Mutations in a nanobody designed against ribosome-binding factor A

The target was bacterial ribosome-binding factor A: MARIRIGRLESELTKIITRTISAKLRDKNLAFITIRNLELSNDMSYAKIFYTFIGKMNKKNVQTALEKSSGVFKSEIAKAKFMRKIPNLIFQFDDISEKTRSLDDIFEKIHAEQDKNENT

The starting nanobody, numbered sequentially along its chain, was: QVQLVESGGGLVQAGGSLRLSCAASGSTSGLDRMGWYRQAPGKERELVAAIILSVGRTYYADSVKGRFTISRDNAKNTVYLQMNSLKPEDTAVYYCAAQGLYSVLGYWGQGTQVTVSS

Structure prediction before any mutation:
């Protein structure tokens, strides 16, 4: 039961962070960033966020841009009002570019299945 | 699936201009971002310009700011790269890229050659 609820929170956090990158952040280093996975601690004090990018990007610059944007991410999470405590955000690059396309497809299908089940 | 078809590459003298086009077809409704990368011989593929389709925000590499402009045709899922004041250093294969909001991997075109002679 607790694992299922944490999984729902991780899914919502992933959506918010992904949308914030796309819609609100202006740093060119973040133009093609994708959040691959997010792991929320059991006490919800921190979230480890695995990201990747397509093409050749400066890893340091991408990491710095994400860290500098932490306040914007936390503000967007707070606005969604689904968590009382806003976790600290820890970004980690995951070099899974073209080798993991099938995993990305599976993740998208899981999100679509969850949305369907909630509507029925 | 999404297919990307680039066009507009070629040979041009320094100081000249070219306009690249990239048409996206297939299941394009999930795309969030499109842009251009380039790869010169012996170098890594690098970001040149990008556009966020939902909001129209654009990004440029420092080396092309003020010379290149990315734009889109909202009706046809086509993006353009207007390349002005071309330099020999701009010589590369230019690849169109497109990516969905949650997609870990992107879609790539086959590339179009741009050659800028002195």
């Amino acid at each position: 039961m607790a694992r299922i609820r944490i999984g729902r929170l991780e899914s919502e956090l992933t959506k918010i962070i992904t949308r914030t990158i796309s819609a609100k952040l202006r740093d060119k280093n973040l133009a093609f960033i994708t959040i691959r996975n997010l792991e929320l601690s059991n006490d919800m004090s921190y979230a480890k966020i695995f990201y990747t990018f397509i093409g050749k990007m400066n890893k340091k610059n991408v990491q710095t841009a994400l860290e500098k944007s932490s306040g914007v991410f936390k503000s967007e999470i707070a606005k969604a009002k689904f968590m009382r405590k806003i976790p600290n955000l820890i970004f980690q690059f995951d070099d899974i570019s073209e080798k993991t396309r099938s995993l990305d497809d599976i993740f998208e299908k899981i999100h679509a299945e969850q949305d369907k089940n909630e509507n029925t | 699936q999404v297919q990307l078809v680039e066009s507009g590459g070629g040979l041009v003298q320094a100081g000249g201009s070219l306009r690249l086009s990239c048409a996206a077809s297939g299941s394009t409704s999930g795309l969030d971002r499109m842009g251009w990368y380039r790869q010169a011989p012996g170098k890594e593929r690098e970001l040149v310009a990008a556009i966020i389709l939902s909001v129209g925000r654009t990004y440029y590499a420092d080396s092309v700011k003020g010379r290149f402009t990315i734009s889109r045709d909202n009706a046809k899922n086509t993006v353009y790269l207007q390349m002005n004041s071309l330099k020999p250093e701009d010589t590369a294969v230019y690849y169109c890229a497109a990516q969905g909001l949650y997609s870990v991997l992107g879609y790539w075109g086959q590339g179009t050659q741009v050659t800028v002679s002195s």

All structures and outcomes below are computed predictions, and none was tested experimentally.

1. Computationally, the binder carrying Y59D bound comparably to the starting design. In CDR2, Tyr59 had lain along the target's Arg26, Asp27, Lys28 and Ala31 and hydrogen-bonded to its Leu25 backbone. The shorter aspartate reached only Lys28, whose positive charge may have offset the lost contacts. Tyr59 was kept.

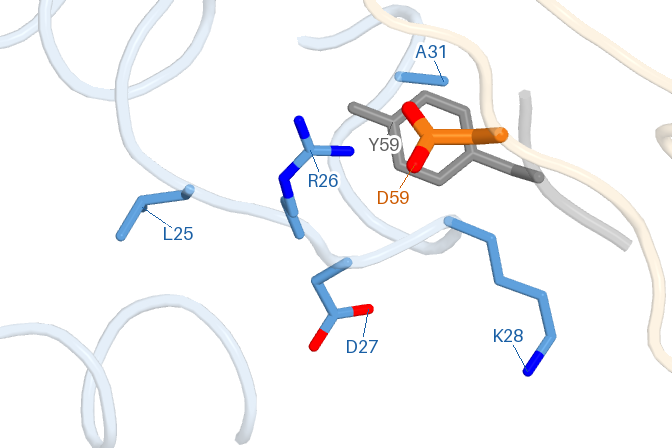
Y59D beside target Arg26 to Lys28, with the old side chain gray, the new one orange and target residues blue. Each close-up shows one of several predicted models, with close polar atoms joined by dashes; the discussion ignores those that don't recur across predictions.

2. The pair R33F and I52T was predicted to underperform the starting design by far, and no reliable pose emerged. Arg33 in CDR1 had rested against the target's Phe32 and hydrogen-bonded to its Thr34 and Ile33 backbone, whereas Ile52 in CDR2 only grazed the target. Phenylalanine cannot form those bonds, a plausible cost, although neither mutation was tested alone.

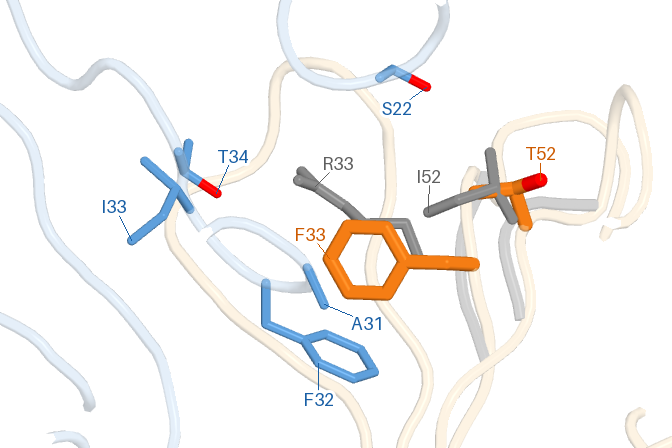
R33F and I52T near target Phe32, Ile33 and Thr34.

3. The computed verdict on Q99Y was that binding worsened greatly, leaving the complex uncertain. Gln99 in CDR3 had touched the target's Phe32 and Ile54 while hydrogen-bonding to its Thr34. A bulky, rigid ring probably could not reproduce that combination.

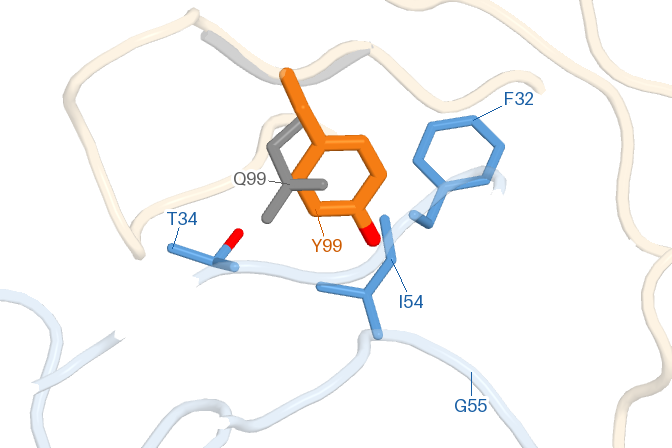
Q99Y with target Phe32, Thr34 and Ile54.

4. With Y102N, the binder was predicted to engage the target far less readily and could not be placed with confidence. Tyr102 in CDR3 had leaned on Thr18 of the target's helix. The smaller, polar asparagine presumably covered that surface poorly.

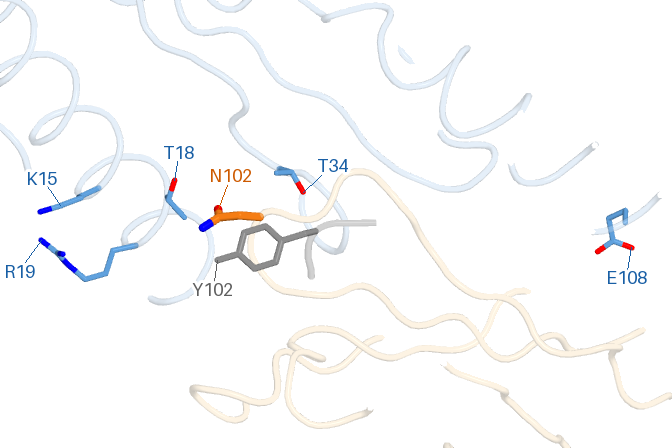
Y102N near target Lys15, Thr18 and Arg19.

5. The predicted effect of G35A with R57V was much weaker binding, without a dependable pose. Gly35 in CDR1 lay at the edge of the target's Phe32, while Arg57 in CDR2 spanned the target's Lys24 and Arg26 and hydrogen-bonded to its Ala23 backbone. Either an added methyl near Phe32 or valine's short reach could have been responsible.

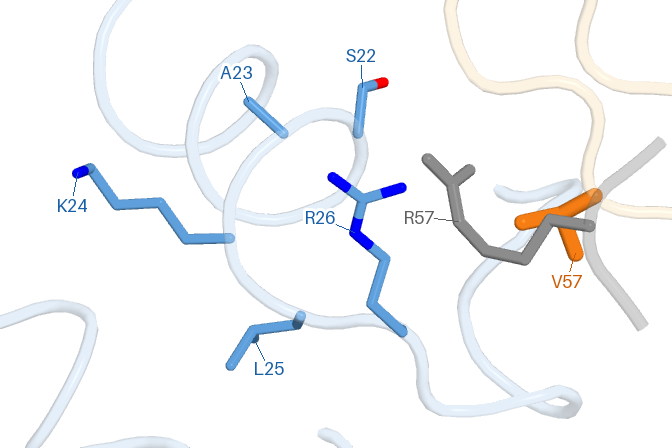
R57V beside target Ala23, Lys24 and Arg26.

6. Mutant M34R showed enhanced binding in the model and became the best design so far. This CDR1 position only brushed the target's Phe32, before and after, so direct contacts did not explain the gain. Elsewhere, the binder's Tyr59 gained a hydrogen bond to the target's Ile21 backbone, and its Leu101 met target Ser22. Binder Asp32 lost its bond to that serine, and binder Leu105 left target Thr100.

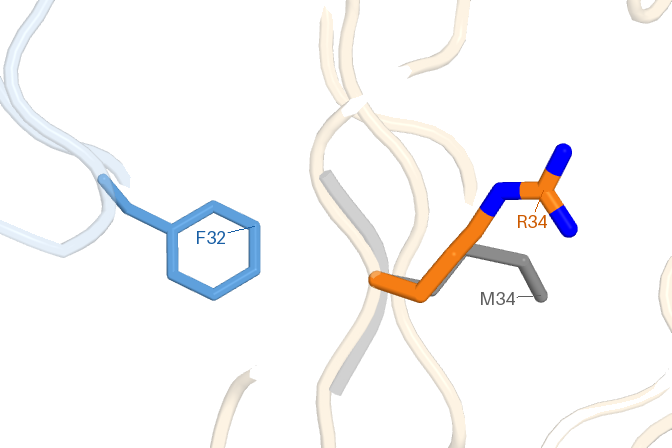
M34R and the target's Phe32.

7. Computationally, the binder carrying R57F, Y59F, L101E and S103D bound more favorably than the best design so far, and all four were carried forward. Phe57 kept contact with the target's Ala23, Lys24 and Arg26, giving up a hydrogen bond but removing a positive charge beside Arg26. Phe59 covered the same loop as tyrosine, without its hydrogen bonds. In CDR3, Leu101 had simply touched target Ser22, whereas Glu101 hydrogen-bonded to it, met Thr18 and formed a salt bridge with Arg19. Asp103 retained the backbone bond to target Thr34. A better charge match with this basic surface was a plausible explanation, though no single mutation could be credited.

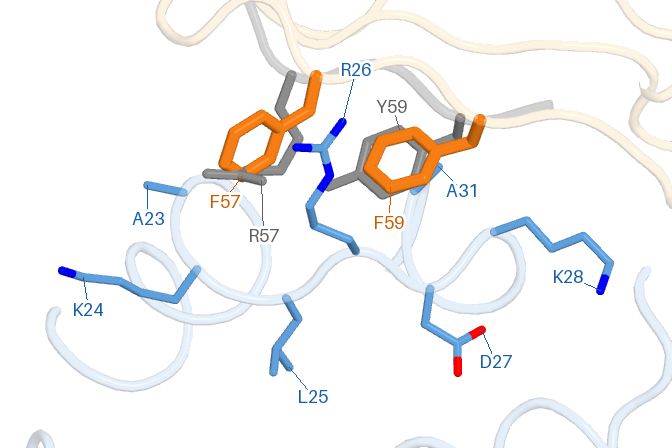
Y59F and R57F along the target's Ala23 to Lys28.

8. The set R34K, I52T, V104E and L105F fell far short of the best design so far in predicted binding. Lys34 had no stable target contact, and Thr52 settled against the target's Ala31 and Phe32. In CDR3, two marginal contacts became firmer, with Glu104 forming a salt bridge to target Arg36 and Phe105 meeting target Ile54. However, the pose shifted, and the binder's framework Tyr37 lost its hold on target Phe32 and the Ile54 backbone, while its Glu44 left target Lys56. These losses apparently outweighed the gains.

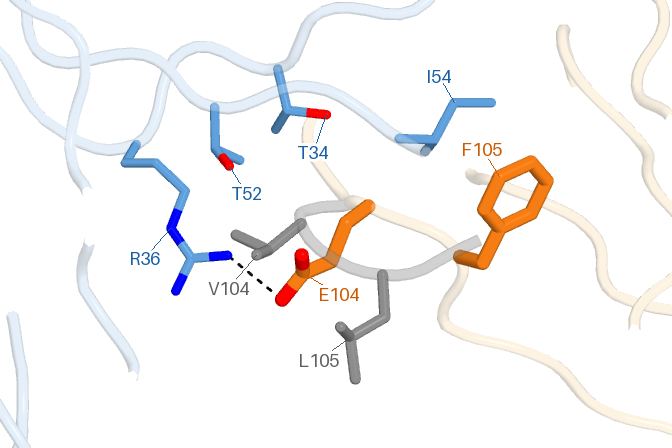
V104E and L105F near target Arg36 and Ile54.

9. For G35P with L105N, the computed verdict was much worse binding and no trustworthy pose. Gly35 and Leu105 had only skimmed the target's Phe32 and Ile54, respectively. Proline constrains the backbone and removes an amide hydrogen, so it may have distorted the binder near Phe32.

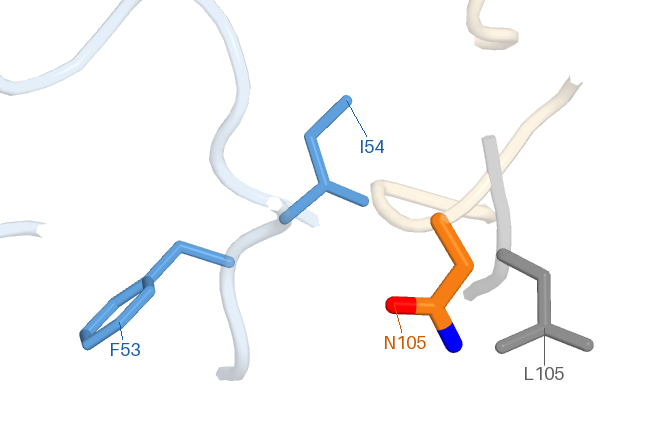
L105N beside target Phe53 and Ile54.

10. Bearing A50S, I52Y, Q99E and L105F, the binder was expected to bind far less readily, and its placement was unresolved. Ala50 in CDR2 and Gln99 had both touched the target's Phe32, while positions 52 and 105 were peripheral. Adding a hydroxyl and a charge beside that hydrophobic ring may have been costly, as may the two larger aromatics.

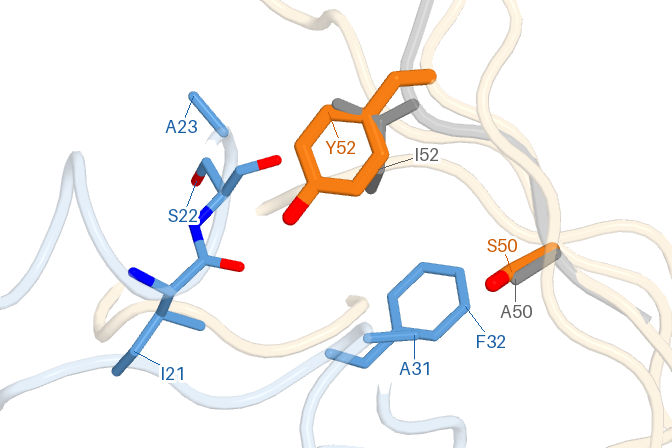
I52Y and A50S near target Ser22, Ala31 and Phe32.

11. The modelled effect of R33G, R34Y, A50L and G106V was far weaker binding, with no credible complex. Glycine removed the Arg33 side chain that bonded to the target's Ile33 and Thr34, and leucine added bulk against its Phe32. Arg34 and CDR3 Gly106 had made only faint contacts. The individual costs could not be separated.

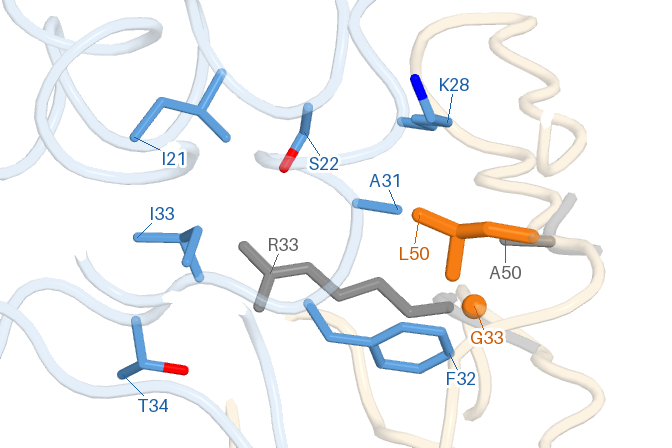
R33G and A50L around target Phe32, Ile33 and Thr34.

12. In the double mutant F57R and Q99S, predicted binding was sharply diminished and the pose was indeterminate. Arginine returned a positive charge beside the target's Arg26. Serine was probably too short to span the target's Phe32, Thr34 and Ile54 as Gln99 had.

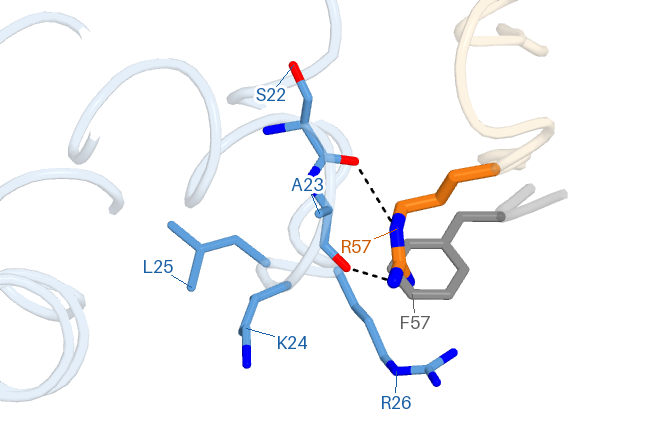
F57R near target Ala23, Lys24 and Arg26.

13. Computationally, the binder carrying F57R and F59Y bound less favorably than the best design so far. Arg57 hydrogen-bonded to the backbone of the target's Ser22 and Ala23, and Tyr59 to that of its Leu25. Yet Arg57 again lay close to the like-charged target Arg26, and binder Val55 lost contact with target Ala23. Repulsion may have outweighed the added bonds. This milder decline also suggested that Q99S had contributed to the large loss in round 12.

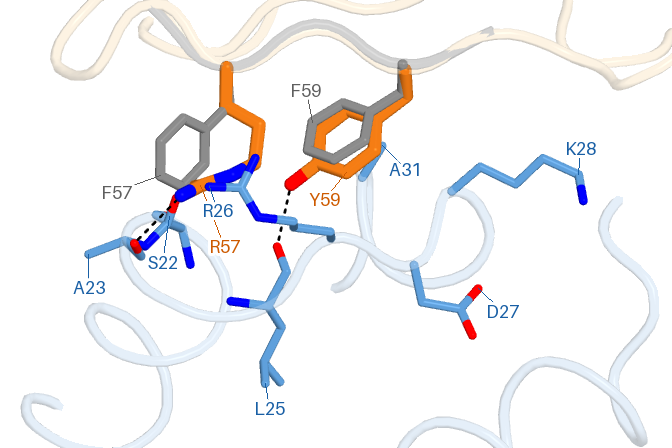
F59Y and F57R with target Ala23, Leu25 and Arg26.

14. The pair F59H and Y102F was predicted to trail the best design so far by a wide margin, with no convincing pose. Histidine put a smaller, more polar ring where Phe59 had covered the target's Arg26 to Lys28, and phenylalanine removed the binder's hydroxyl near target Thr18. Since position 59 had earlier tolerated aspartate, that hydroxyl may have mattered, though the contacts did not show why.

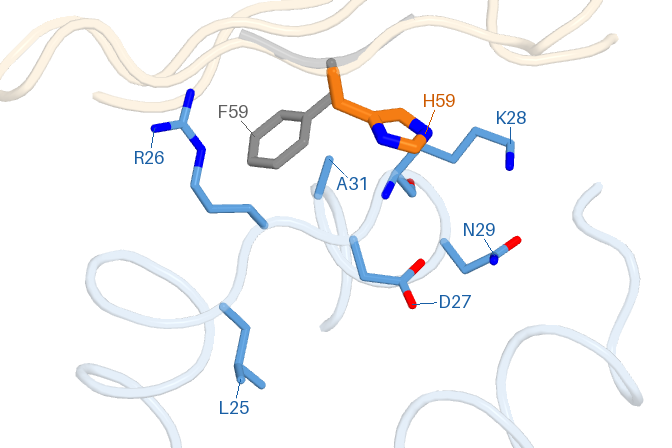
F59H beside target Arg26, Asp27, Lys28 and Ala31.

15. The computed verdict on A50L, V55I, F59Y and Y102V was again much worse binding and an uncertain complex. Leucine and isoleucine enlarged CDR2 side chains already touching the target's Phe32 and Ala23, tyrosine restored a hydroxyl by its Arg26 loop, and valine removed the ring from its Thr18. Crowding and lost coverage were both possible causes.

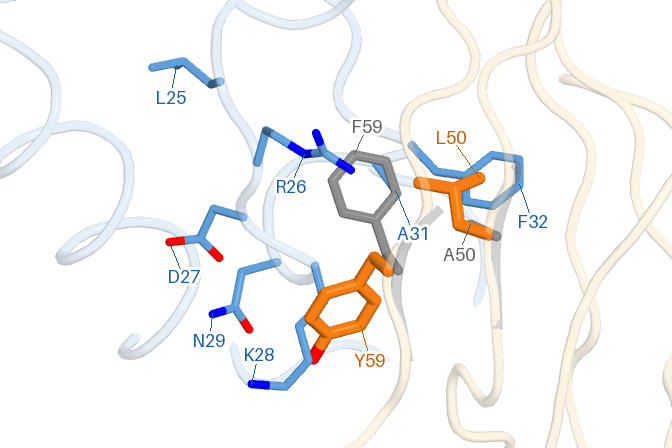
F59Y and A50L near target Lys28, Ala31 and Phe32.

16. With G35R, F59I, E101L and Y102F, the binder was predicted to bind much less readily and found no reliable position. Leucine could not keep Glu101's salt bridge to the target's Arg19, and arginine introduced bulk and charge near its Phe32. The binder also lost the ring at position 59 and the hydroxyl at 102, so no one cause stood out.

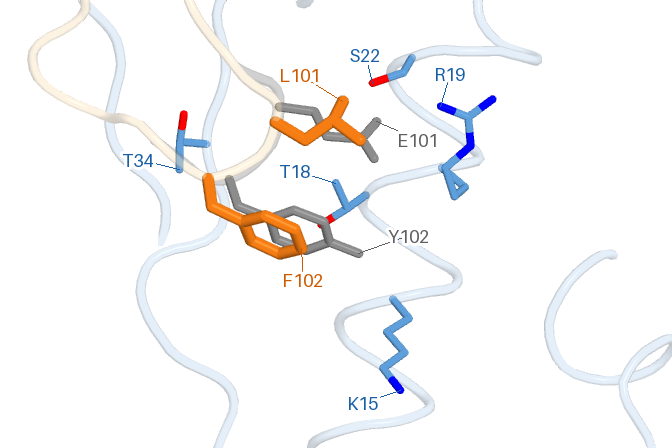
E101L and Y102F beside target Thr18, Arg19 and Ser22.

17. The predicted effect of L31I with L105N was stronger binding, and this variant became the best design so far. Position 31 in CDR1 made no lasting target contact with either residue, and Asn105 grazed target Ile54 as leucine had. Binder Glu101 even lost its hydrogen bond to target Ser22, so the contacts left the gain unexplained. The tolerance of Asn105 here pointed to G35P as the likelier problem in round 9.

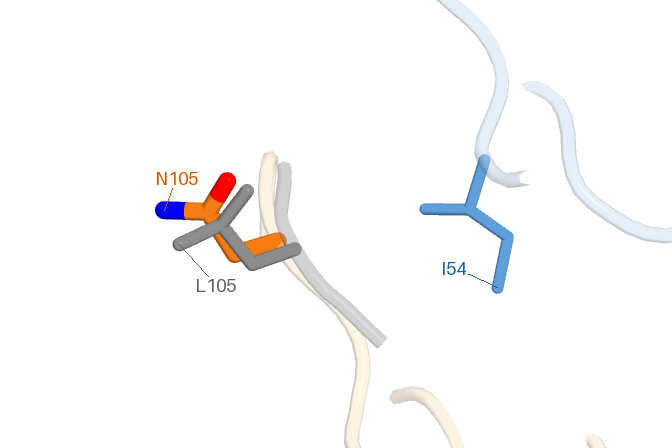
L105N next to target Ile54.

18. Mutating I52T and D103L together greatly diminished modelled binding, and the binder adopted a different pose. Ile52 had by now rested against the target's Ser22, whereas Thr52 met its Phe32. Leu103 touched target Thr34 but lacked the backbone hydrogen bond made by Asp103. Leucine has the same backbone groups, so that loss probably reflected the repositioning.

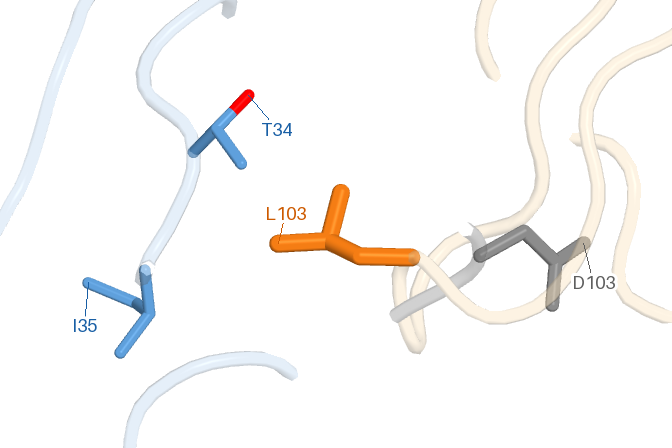
D103L with target Thr34 and Ile35.

19. Computationally, the binder carrying V55G and F57L bound far less favorably than the best design so far, and no pose was well supported. Val55 and Phe57 had together covered the target's Ala23, with Phe57 extending to its Arg26. Shrinking both presumably left too little contact at the end of that helix.

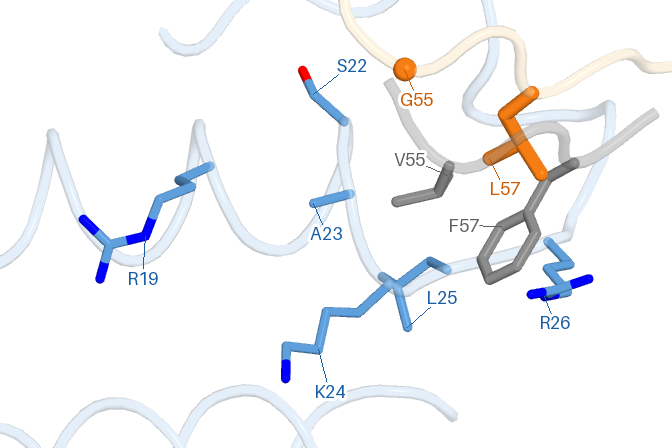
F57L and V55G near target Ala23 and Arg26.

The best design overall came from round 17 and carried L31I, M34R, R57F, Y59F, L101E, S103D and L105N. It was predicted to bind far better than the starting design, with moderate confidence in its interface.

Its sequence was: QVQLVESGGGLVQAGGSLRLSCAASGSTSGIDRRGWYRQAPGKERELVAAIILSVGFTFYADSVKGRFTISRDNAKNTVYLQMNSLKPEDTAVYYCAAQGEYDVNGYWGQGTQVTVSS

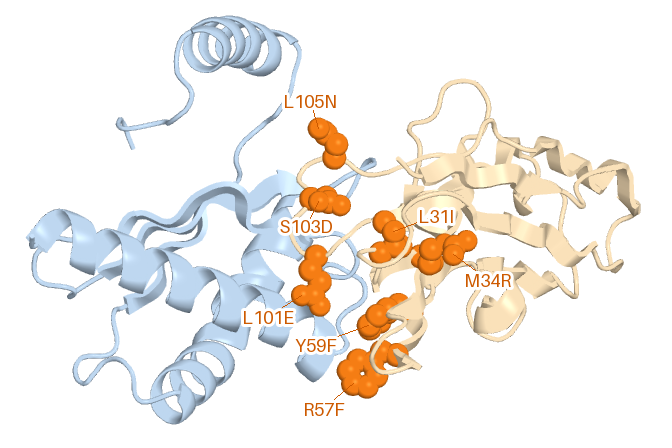
The final complex, with the target pale blue, the binder pale orange and side chains that differ from the start as orange spheres.

The predictions favored a binder that enclosed the target's Phe32 with Tyr37, Leu47, Ala50 and Ala97, while Arg33, Gln99 and the backbone of residue 103 hydrogen-bonded to the adjoining target strand at Ile33 and Thr34. The binder's framework also held the target's Ile54 to Lys56 loop through Tyr37, Glu44, Arg45 and Trp108. Along the target's helix and following loop, the preferred binder residues were tyrosine at 102, hydrophobic side chains at 52 and 55, and phenylalanines at 57 and 59, although 59 had accepted aspartate. Acidic binder residues complemented the target's charges, with Asp32 and Glu101 facing Arg19 and Asp62 facing Lys28.

The predictions most directly disfavored replacing the binder's Gln99 with tyrosine or its Tyr102 with asparagine. On evidence from combined mutations, they also argued against altering its Arg33, Gly35, Ala50 or Ile52, placing a positive charge beside the target's Arg26, and gaining peripheral contacts at the expense of the framework's hold around target Phe32.